# Nanobody substitutions against an HTH LytTR-type domain

The target is an HTH LytTR-type domain-containing protein from Eubacteriales.

Target sequence: MFYFYSEGKKLRLPIKQIIYAEILNHDLYITTNGWGTVHSRMTLAAFLEKMPDNFIRIHHSYVINTDFLMGVGYRECTVAGNVVLPVARGMQKTIEKYFV

Starting nanobody, numbered sequentially along its chain: EVQLVESGGGLVQAGESLRLSCAASGSISRILLMGWYRQPPGKQREGVAAIDRDGEIDYAESVKGRFAISKANAKNTVYLQMNSLRPEDTAVYYCKVIVNFKLYWGQGTQVTVSS

The two are predicted to dock like this:
């Protein structure tokens, strides 16, 4: 379980259901498989520190759960729900290793 | 919905230049990536160049130093300047964009480089 604050309320969600997280305007948005999209004021770095090893930062604005990684292209990847995210230049070779 | 309009392809001699453009239109709120792929005759589609929303650029090794990608954010348009063209650059060139977390492809434009 991952515990976080959202709009003054303490919430939790199963880490295994987390698909990806996005940082936007100082808020972290976490999209899940079946628990919706939630938000909290925290950094991507702080979020990633609480995640197991299967979570990677693919871009300065995005962290993905590699268990939901469906595909990798040139500077992009696809996660569950056909969500397409940009991949930073320095992360291209790292993310390609999941499709060896 | 998003539509892509590509232009600038054609037939040229080796050593010449072409400039491709791709304009995105429709319901555009967040452009996360713009780029170019190509499909040489009888081969799989391959990445050529990309530029992200922060202006970070990448090129395939085969085109570094010859091709230049740029964008005009106010026009939602990406460009590919292709200099010192070679016969092996012959391909259908495709615009690729990520808009609203969805991938869109242009229709493709033929570039033919004769020796």
């Amino acid at each position: 379980m991952f515990y976080f604050y959202s709009e003054g309320k303490k919430l939790r969600l199963p880490i295994k259901q987390i698909i990806y997280a996005e940082i936007l305007n100082h808020d972290l948005y976490i999209t899940t498989n079946g628990w919706g999209t939630v938000h909290s004021r925290m950094t991507l770095a702080a979020f990633l520190e609480k995640m197991p090893d299967n979570f990677i930062r693919i871009h300065h604005s995005y962290v993905i759960n590699t268990d939901f990684l469906m595909g990798v292209g040139y500077r992009e990847c696809t996660v569950a729900g056909n969500v397409v995210l940009p991949v930073a230049r320095g992360m291209q070779k790292t993310i390609e290793k999941y499709f060896v | 919905e998003v539509q892509l309009v590509e232009s600038g392809g054609g037939l040229v001699q080796a050593g010449e230049s072409l400039r491709l453009s791709c304009a995105a239109s429709g319901s555009i709120s967040r452009i996360l990536l713009m780029g170019w792929y190509r499909q040489p005759p009888g081969k799989q589609r391959e990445g050529v160049a990309a530029i992200d929303r922060d202006g970070e650029i990448d090129y395939a090794e085969s085109v570094k130093g010859r091709f230049a990608i740029s964008k005009a954010n106010a026009k939602n348009t990406v460009y590919l300047q292709m200099n010192s063209l070679r016969p092996e650059d012959t391909a259908v060139y495709y615009c690729k964009v990520i808009v609203n977390f969805k991938l869109y492809w242009g229709q493709g434009t033929q570039v033919t480089v004769s020796s």

All structures and binding effects described here come from computation, not from measurement.

## Trial 1: Leu33→Tyr/Lys96→Arg

What do a tyrosine in CDR1 and an arginine in CDR3 do for the starting design?

Prediction: Binding is about the same. Tyr33 keeps leucine's contact with target Arg75, reaches Pro86 and hydrogen-bonds to the Tyr74 backbone. Arg96 retains lysine's bond to that backbone and adds a salt bridge to target Glu76. Binder Asp54 loses its packing against target His60, which may offset the gains. The starting design remains the reference.

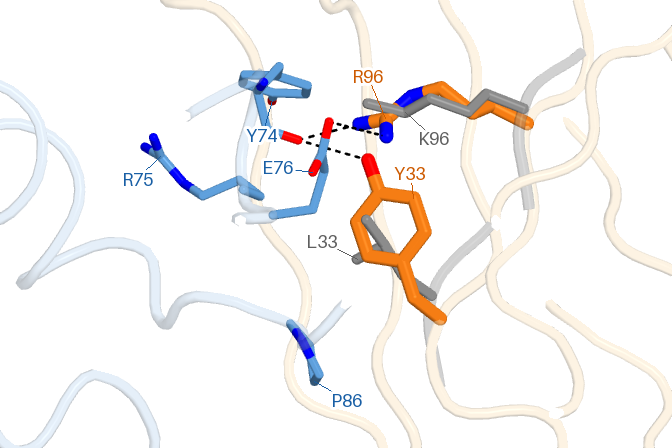
Leu33→Tyr/Lys96→Arg near target Tyr74, Arg75, Glu76 and Pro86, with old side chains gray, new ones orange and target residues blue. Dashes in these pictures mark polar contacts in a single prediction; the text counts only contacts that most of the models share.

## Trial 2: Arg53→Gly

What happens when this CDR2 side chain is removed?

Prediction: The variant is predicted to bind better. The arginine's hydrogen bond to target Ser61 disappears, and glycine makes no lasting contact. However, binder Arg30 now hydrogen-bonds to target Tyr62, and binder Glu56 pairs with target Arg75. Removing a long, positive side chain may let its neighbors settle. This becomes the reference.

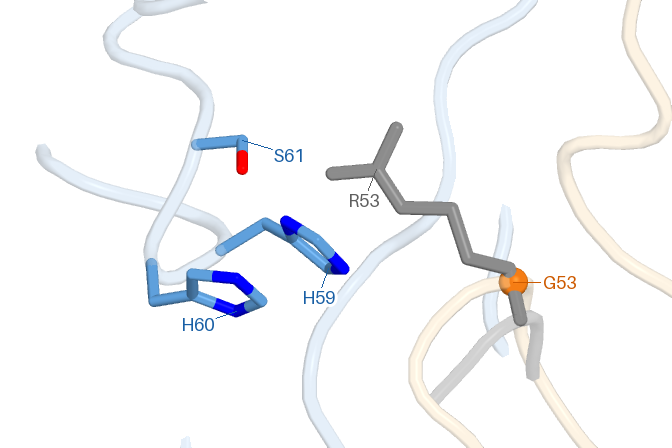
Arg53→Gly beside target His59, His60 and Ser61.

## Trial 3: Ile57→Thr

How does a smaller, polar residue fare here in CDR2?

Prediction: Binding is essentially unchanged. Ile57 hydrogen-bonds to target Arg89 through its backbone, whereas Thr57 only grazes that residue. The bond seems to count for little at this stage, and the reference keeps isoleucine.

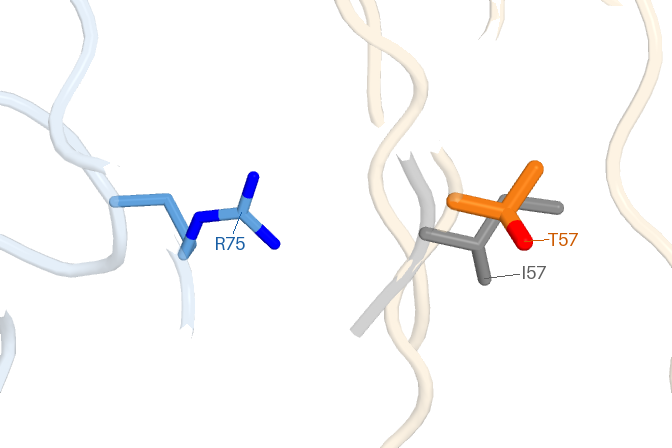
Ile57→Thr with target Arg75.

## Trial 4: Glu56→Gln/Leu103→Ile

What follows from neutralizing a CDR2 acid and rebranching a CDR3 leucine?

Prediction: Predicted binding is weaker. Gln56 cannot form glutamate's salt bridge to target Arg75, and binder Ile57 loses its backbone bond to Arg89. Ile103 still rests against target Val84, while binder Ile98 gains contact with Glu76. The lost charge is a plausible cause, though neither substitution is tested alone. Both are dropped.

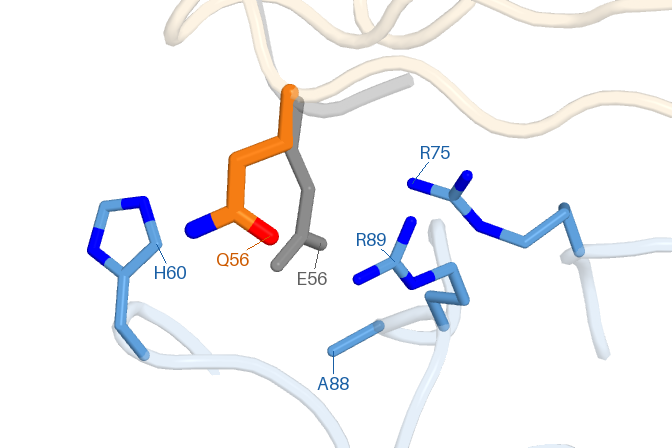
Glu56→Gln near target His60, Arg75, Ala88 and Arg89.

## Trial 5: Phe101→Met

How does a flexible chain compare with a ring in CDR3?

Prediction: The two are expected to bind about equally. Like phenylalanine, Met101 lies against target Tyr62, Val83 and Leu85 and makes a backbone-to-backbone hydrogen bond with Val84. It also reaches Tyr20. This hydrophobic patch apparently accepts either large nonpolar side chain. Phe101 stays.

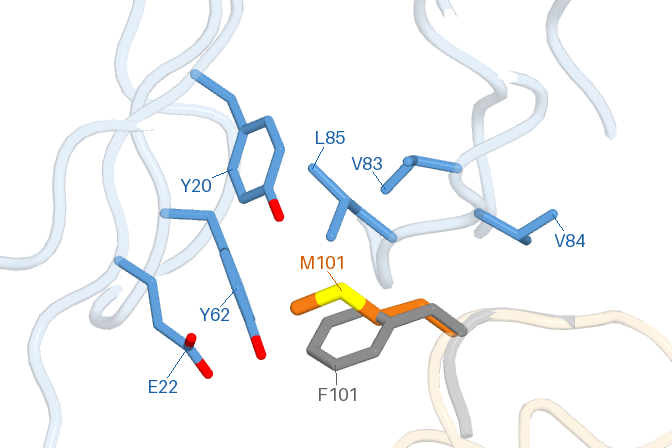
Phe101→Met among target Tyr20, Tyr62, Val83, Val84 and Leu85.

## Trial 6: Arg30→Leu

What is the effect of trading a CDR1 charge for a hydrophobe?

Prediction: This design is predicted to bind worse. Arg30 forms a salt bridge with target Glu22 and a hydrogen bond with Tyr62. Leucine can make neither and finds no stable contact instead, suggesting that this spot needs a long, positive side chain. The reference keeps Arg30.

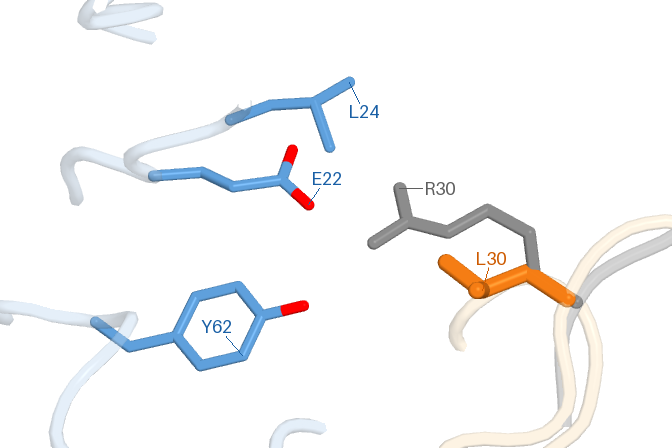
Arg30→Leu near target Glu22, Leu24 and Tyr62.

## Trial 7: Leu32→Ile

What does swapping isomers in CDR1 do?

Prediction: Computed binding weakens. Both side chains touch target Pro86, and binder Ile98 even gains contact with Glu76, so the contacts do not explain the loss. Isoleucine branches closer to the backbone and may fit the loop less comfortably. Leu32 is retained.

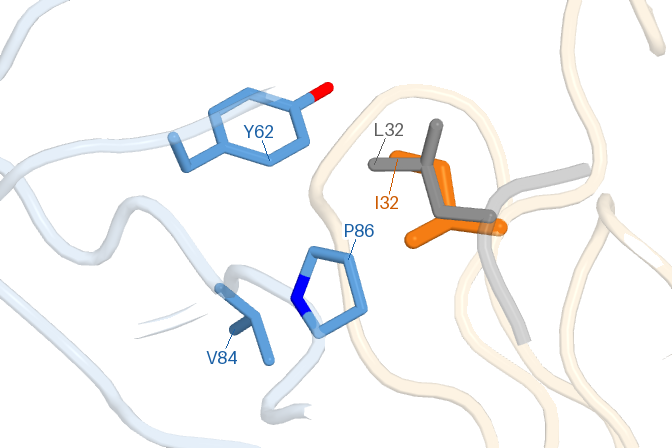
Leu32→Ile near target Tyr62, Val84 and Pro86.

## Trial 8: Glu56→Asp/Lys102→Arg

What comes of charge-preserving substitutions in CDR2 and CDR3?

Prediction: Predicted binding is stronger. Glu56 pairs with target Arg75 alone, but the shorter Asp56 bridges both Arg75 and Arg89. Lys102 merely brushes target Val84, whereas Arg102 hydrogen-bonds to the backbone of Gly81 and Asn82. Either or both could account for the gain, and the pair enters the reference.

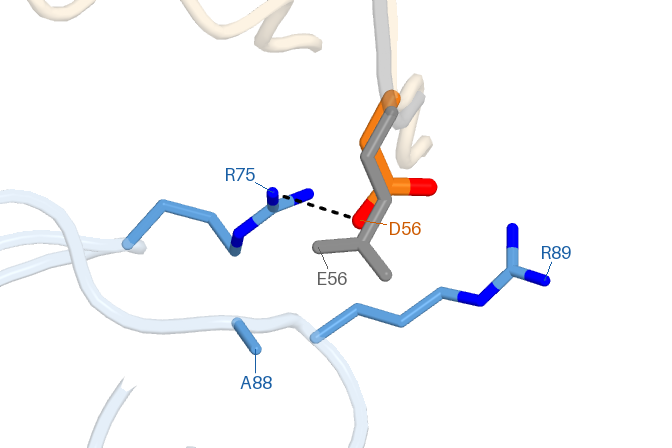
Glu56→Asp near target Arg75, Ala88 and Arg89.

## Trial 9: Leu32→Ile

How does this CDR1 substitution behave in the updated reference?

Prediction: It is predicted to bind far worse. Again Ile32 keeps the contact with target Pro86, and binder Ile98 picks up Glu76. The contacts leave the penalty unexplained, but its appearance in both backgrounds suggests that side-chain shape matters here. Leucine stays.

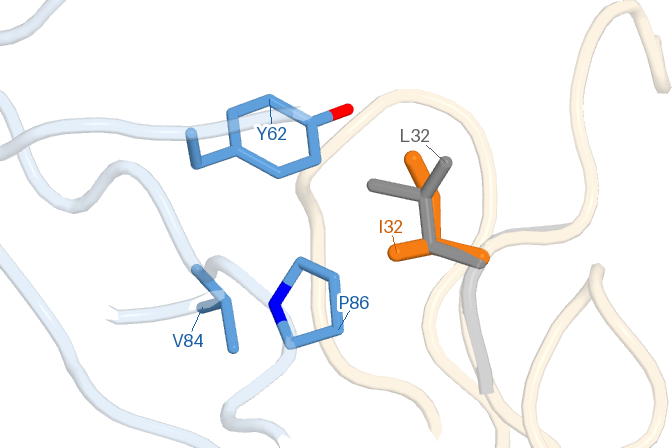
Leu32→Ile with target Tyr62, Val84 and Pro86.

## Trial 10: Tyr59→Lys/Leu103→Glu

What happens with a new base in CDR2 and a new acid in CDR3?

Prediction: Modelled binding is much weaker. Binder position 59 hardly meets target Tyr74 with either residue. Glu103 gives up leucine's contact with target Val84 and brings a negative charge close to Glu76, while binder Lys96 loses its bond to the Tyr74 backbone. Repulsion is a likely contributor, although Lys59 may share the blame. Neither is kept.

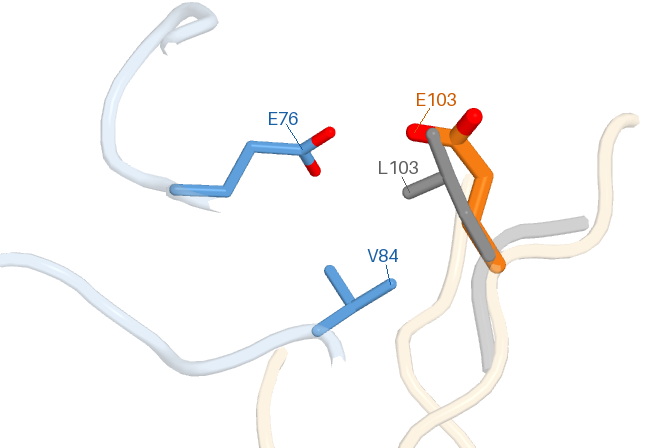
Leu103→Glu near target Glu76 and Val84.

## Trial 11: Lys96→Met/Leu103→Met

How does CDR3 respond to a pair of methionines?

Prediction: Binding stays roughly level. Met96 forfeits lysine's bond to the target Tyr74 backbone and the salt bridge it now makes with Glu76. Met103 keeps contact with Val84 and extends to Glu76. The added packing may compensate, or the lysine's polar contacts may be worth little. The reference is unchanged.

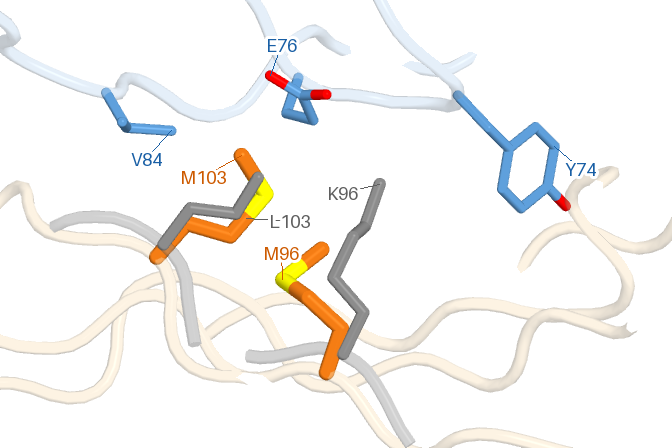
Lys96→Met/Leu103→Met near target Tyr74, Glu76 and Val84.

## Trial 12: Arg30→His/Asp52→Tyr

What do rings do in place of charged residues in CDR1 and CDR2?

Prediction: The variant is predicted to bind far worse. Its placement on the target is too uncertain to assign new contacts. In the reference, Arg30 engages target Glu22 and Tyr62, while Asp52 hydrogen-bonds to His59 and pairs with Arg75. Removing both charges may leave the binder poorly anchored. Both substitutions are discarded.

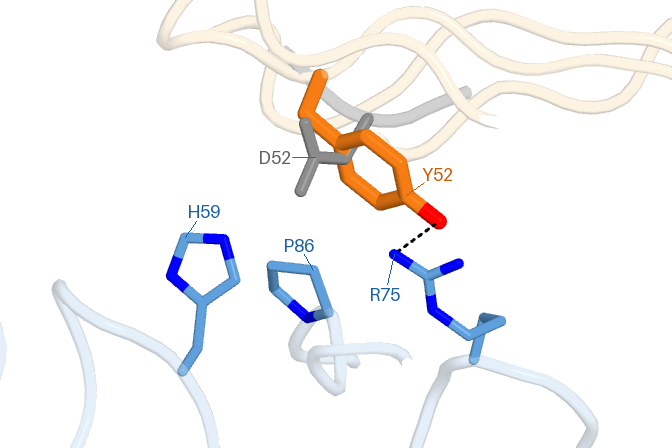
Asp52→Tyr with target His59, Arg75 and Pro86.

## Trial 13: Tyr59→Thr/Phe101→Leu

What results from shrinking aromatic residues in CDR2 and CDR3?

Prediction: Predicted binding is far weaker. Thr59, like tyrosine, only skims target Tyr74. Leu101 preserves the backbone bond to Val84 and contact with Val83, but loses Tyr62 and Leu85. Leucine may lack the reach of phenylalanine or methionine. Yet both variants replacing binder Tyr59 fare badly, so that residue could matter too. The reference stands.

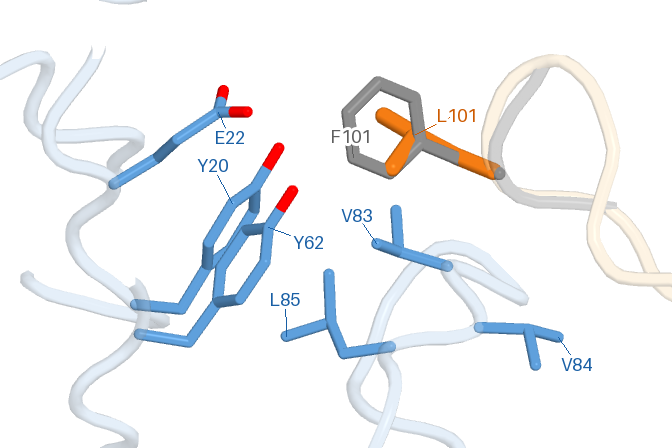
Phe101→Leu among target Tyr62, Val83, Val84 and Leu85.

## Trial 14: Leu32→Phe

How does a larger hydrophobe fare at this CDR1 position?

Prediction: It is expected to bind worse. Phe32 still meets target Pro86, and binder Ile98 and Leu103 gain contact with Glu76. But binder Asp52 loses its bond to target His59, and Asp56 its salt bridge to Arg75. The ring may shift the binder, another sign that leucine's shape suits this site. Leu32 remains.

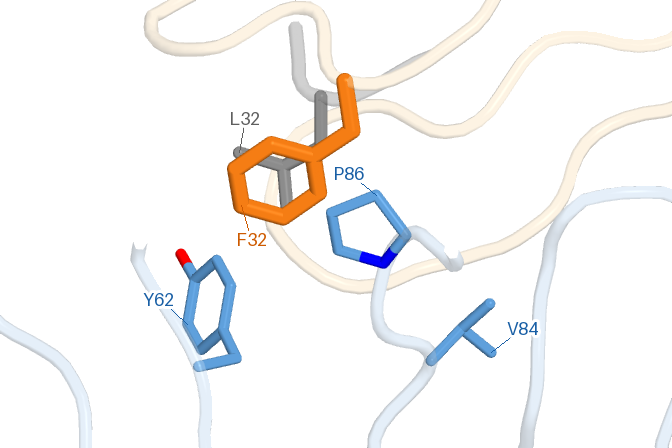
Leu32→Phe near target Tyr62, Val84 and Pro86.

## Trial 15: Asp54→Ile/Asp58→Ser

What is the effect of replacing these CDR2 acids?

Prediction: The design is predicted to bind better. Ile54 keeps aspartate's packing against target His60 without the hydrogen bond. Ser58 retains the bonds to target Tyr74 and adds one to Arg75, though it no longer lies against Tyr74 or Arg89. Binder Asp56 gains backbone-mediated bonds with Arg75 and Arg89, and Ile98 reaches Pro86. Both substitutions join the reference, with their separate shares unresolved.

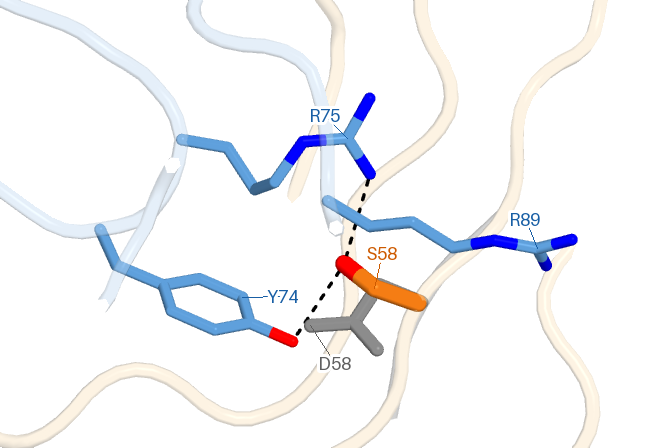
Asp58→Ser near target Tyr74, Arg75 and Arg89.

## Trial 16: Ser58→Asp

What happens if aspartate returns here while Ile54 stays?

Prediction: Computed binding is weaker. Asp58 regains packing against target Tyr74 and Arg89 but loses serine's hydrogen bond to Arg75, and binder Asp56 loses its new backbone-mediated bonds. This isolates a benefit of Ser58, which is kept. Even beside arginines, a small hydroxyl can beat an acid, perhaps by letting the loop nestle closer.

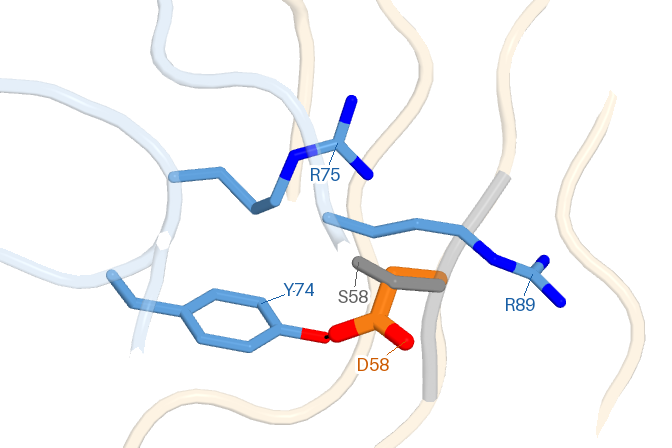
Ser58→Asp near target Tyr74, Arg75 and Arg89.

## Trial 17: Gly53→Phe

How does a ring compare with glycine in CDR2?

Prediction: Modelled binding becomes stronger. Where glycine makes no lasting contact, Phe53 sits against target His59, Tyr62 and Pro86, although binder Arg30 loses its bond to Tyr62. These rings offer good surfaces for an aromatic side chain, suggesting that the original arginine's drawback lies in its chemistry more than its bulk. This is the new reference.

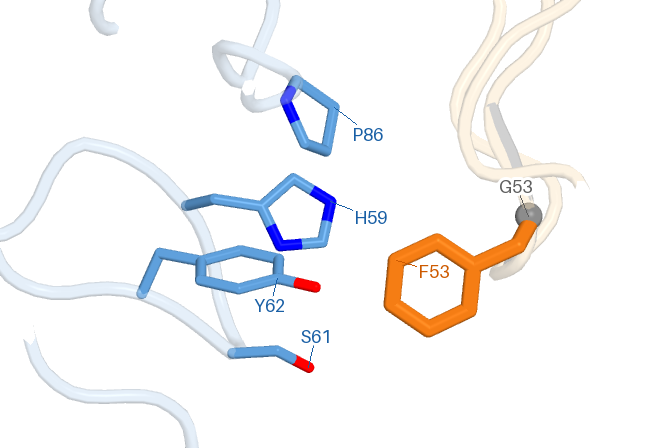
Gly53→Phe among target His59, Ser61, Tyr62 and Pro86.

## Trial 18: Leu33→Glu/Ile98→Trp

What do an acid in CDR1 and a tryptophan in CDR3 bring?

Prediction: The variant is predicted to bind much worse. No reliable binding arrangement emerges. In the reference, Leu33 touches target Arg75 and Glu76, while Ile98 covers Val84, Leu85 and Pro86. Glutamate might repel Glu76 and tryptophan might be too bulky, but these effects cannot be separated. Neither is adopted.

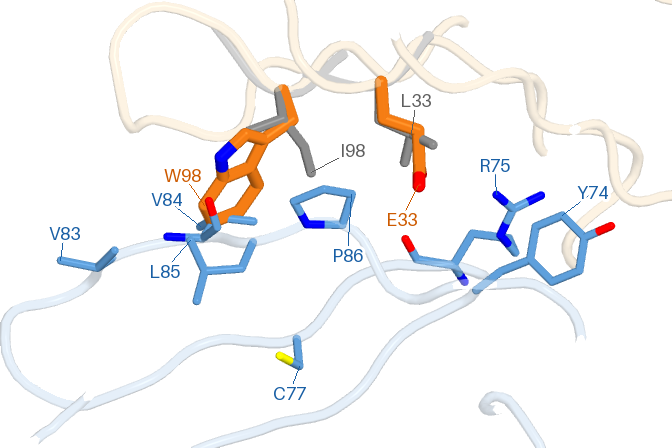
Leu33→Glu/Ile98→Trp laid onto the reference's pose, with target Tyr74, Arg75, Val84, Leu85 and Pro86.

## Trial 19: Leu33→Glu/Asp52→Glu

What follows when the same CDR1 acid accompanies a longer CDR2 acid?

Prediction: Predicted binding is far weaker. Glu33 has only marginal contact with target Arg75 and Pro86. Glu52 still bonds to His59 but loses the Arg75 salt bridge. Binder Ala50 parts from Tyr74 and Arg75, Phe53 parts from His59, and binder Lys64 approaches the like-charged Arg89. Glu33 is common to this loss and the previous one, making it a suspect, though it is never tested alone. The reference holds.

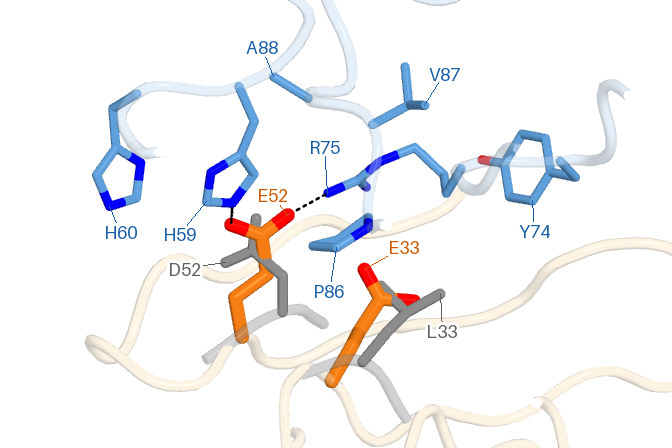
Leu33→Glu/Asp52→Glu near target His59, Tyr74, Arg75 and Pro86.

## The resulting design

The best design is the one from trial 17, carrying Arg53→Phe/Asp54→Ile/Glu56→Asp/Asp58→Ser/Lys102→Arg relative to the start. It is predicted to bind far better than the starting nanobody, with a confidently modelled interface.

Final sequence: EVQLVESGGGLVQAGESLRLSCAASGSISRILLMGWYRQPPGKQREGVAAIDFIGDISYAESVKGRFAISKANAKNTVYLQMNSLRPEDTAVYYCKVIVNFRLYWGQGTQVTVSS

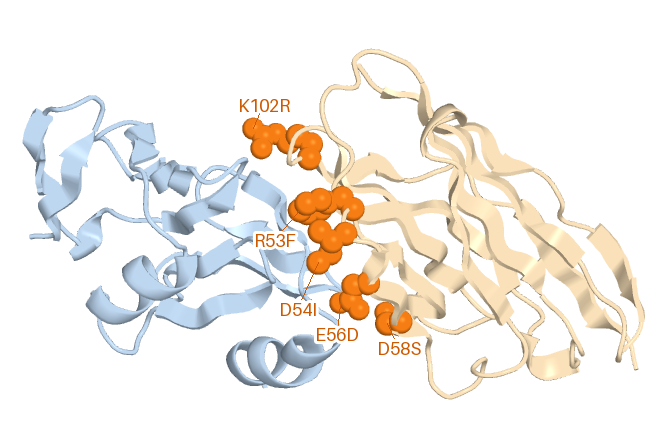
The final complex, with the target pale blue, the binder pale orange and side chains that differ from the start as orange spheres.

## What this target wants from a binder

Around target Tyr74, Arg75 and Arg89, the predictions favor precisely placed polar groups: short acids at binder positions 52 and 56, and serine at 58. Binder Tyr37 and Lys96 also bond to the Tyr74 backbone, although position 96 appears tolerant. Target Glu22 favors arginine at binder position 30, and Arg102 offers a hydrogen bond to the target Asn82 backbone.

Against target His59, Tyr62 and the Val83 to Pro86 stretch, the predictions favor well-fitted hydrophobes: phenylalanine at binder position 53, phenylalanine or methionine at 101, and leucine at 32. The best design also keeps nonpolar residues at 33, 54, 98 and 103.

The clearest things to avoid are isoleucine or phenylalanine at binder position 32, leucine at 30, arginine at 53 and aspartate at 58. Paired substitutions argue more tentatively against acids at 33 or 103 near target Glu76, tryptophan at 98, leucine at 101, and replacing Asp52 or Tyr59.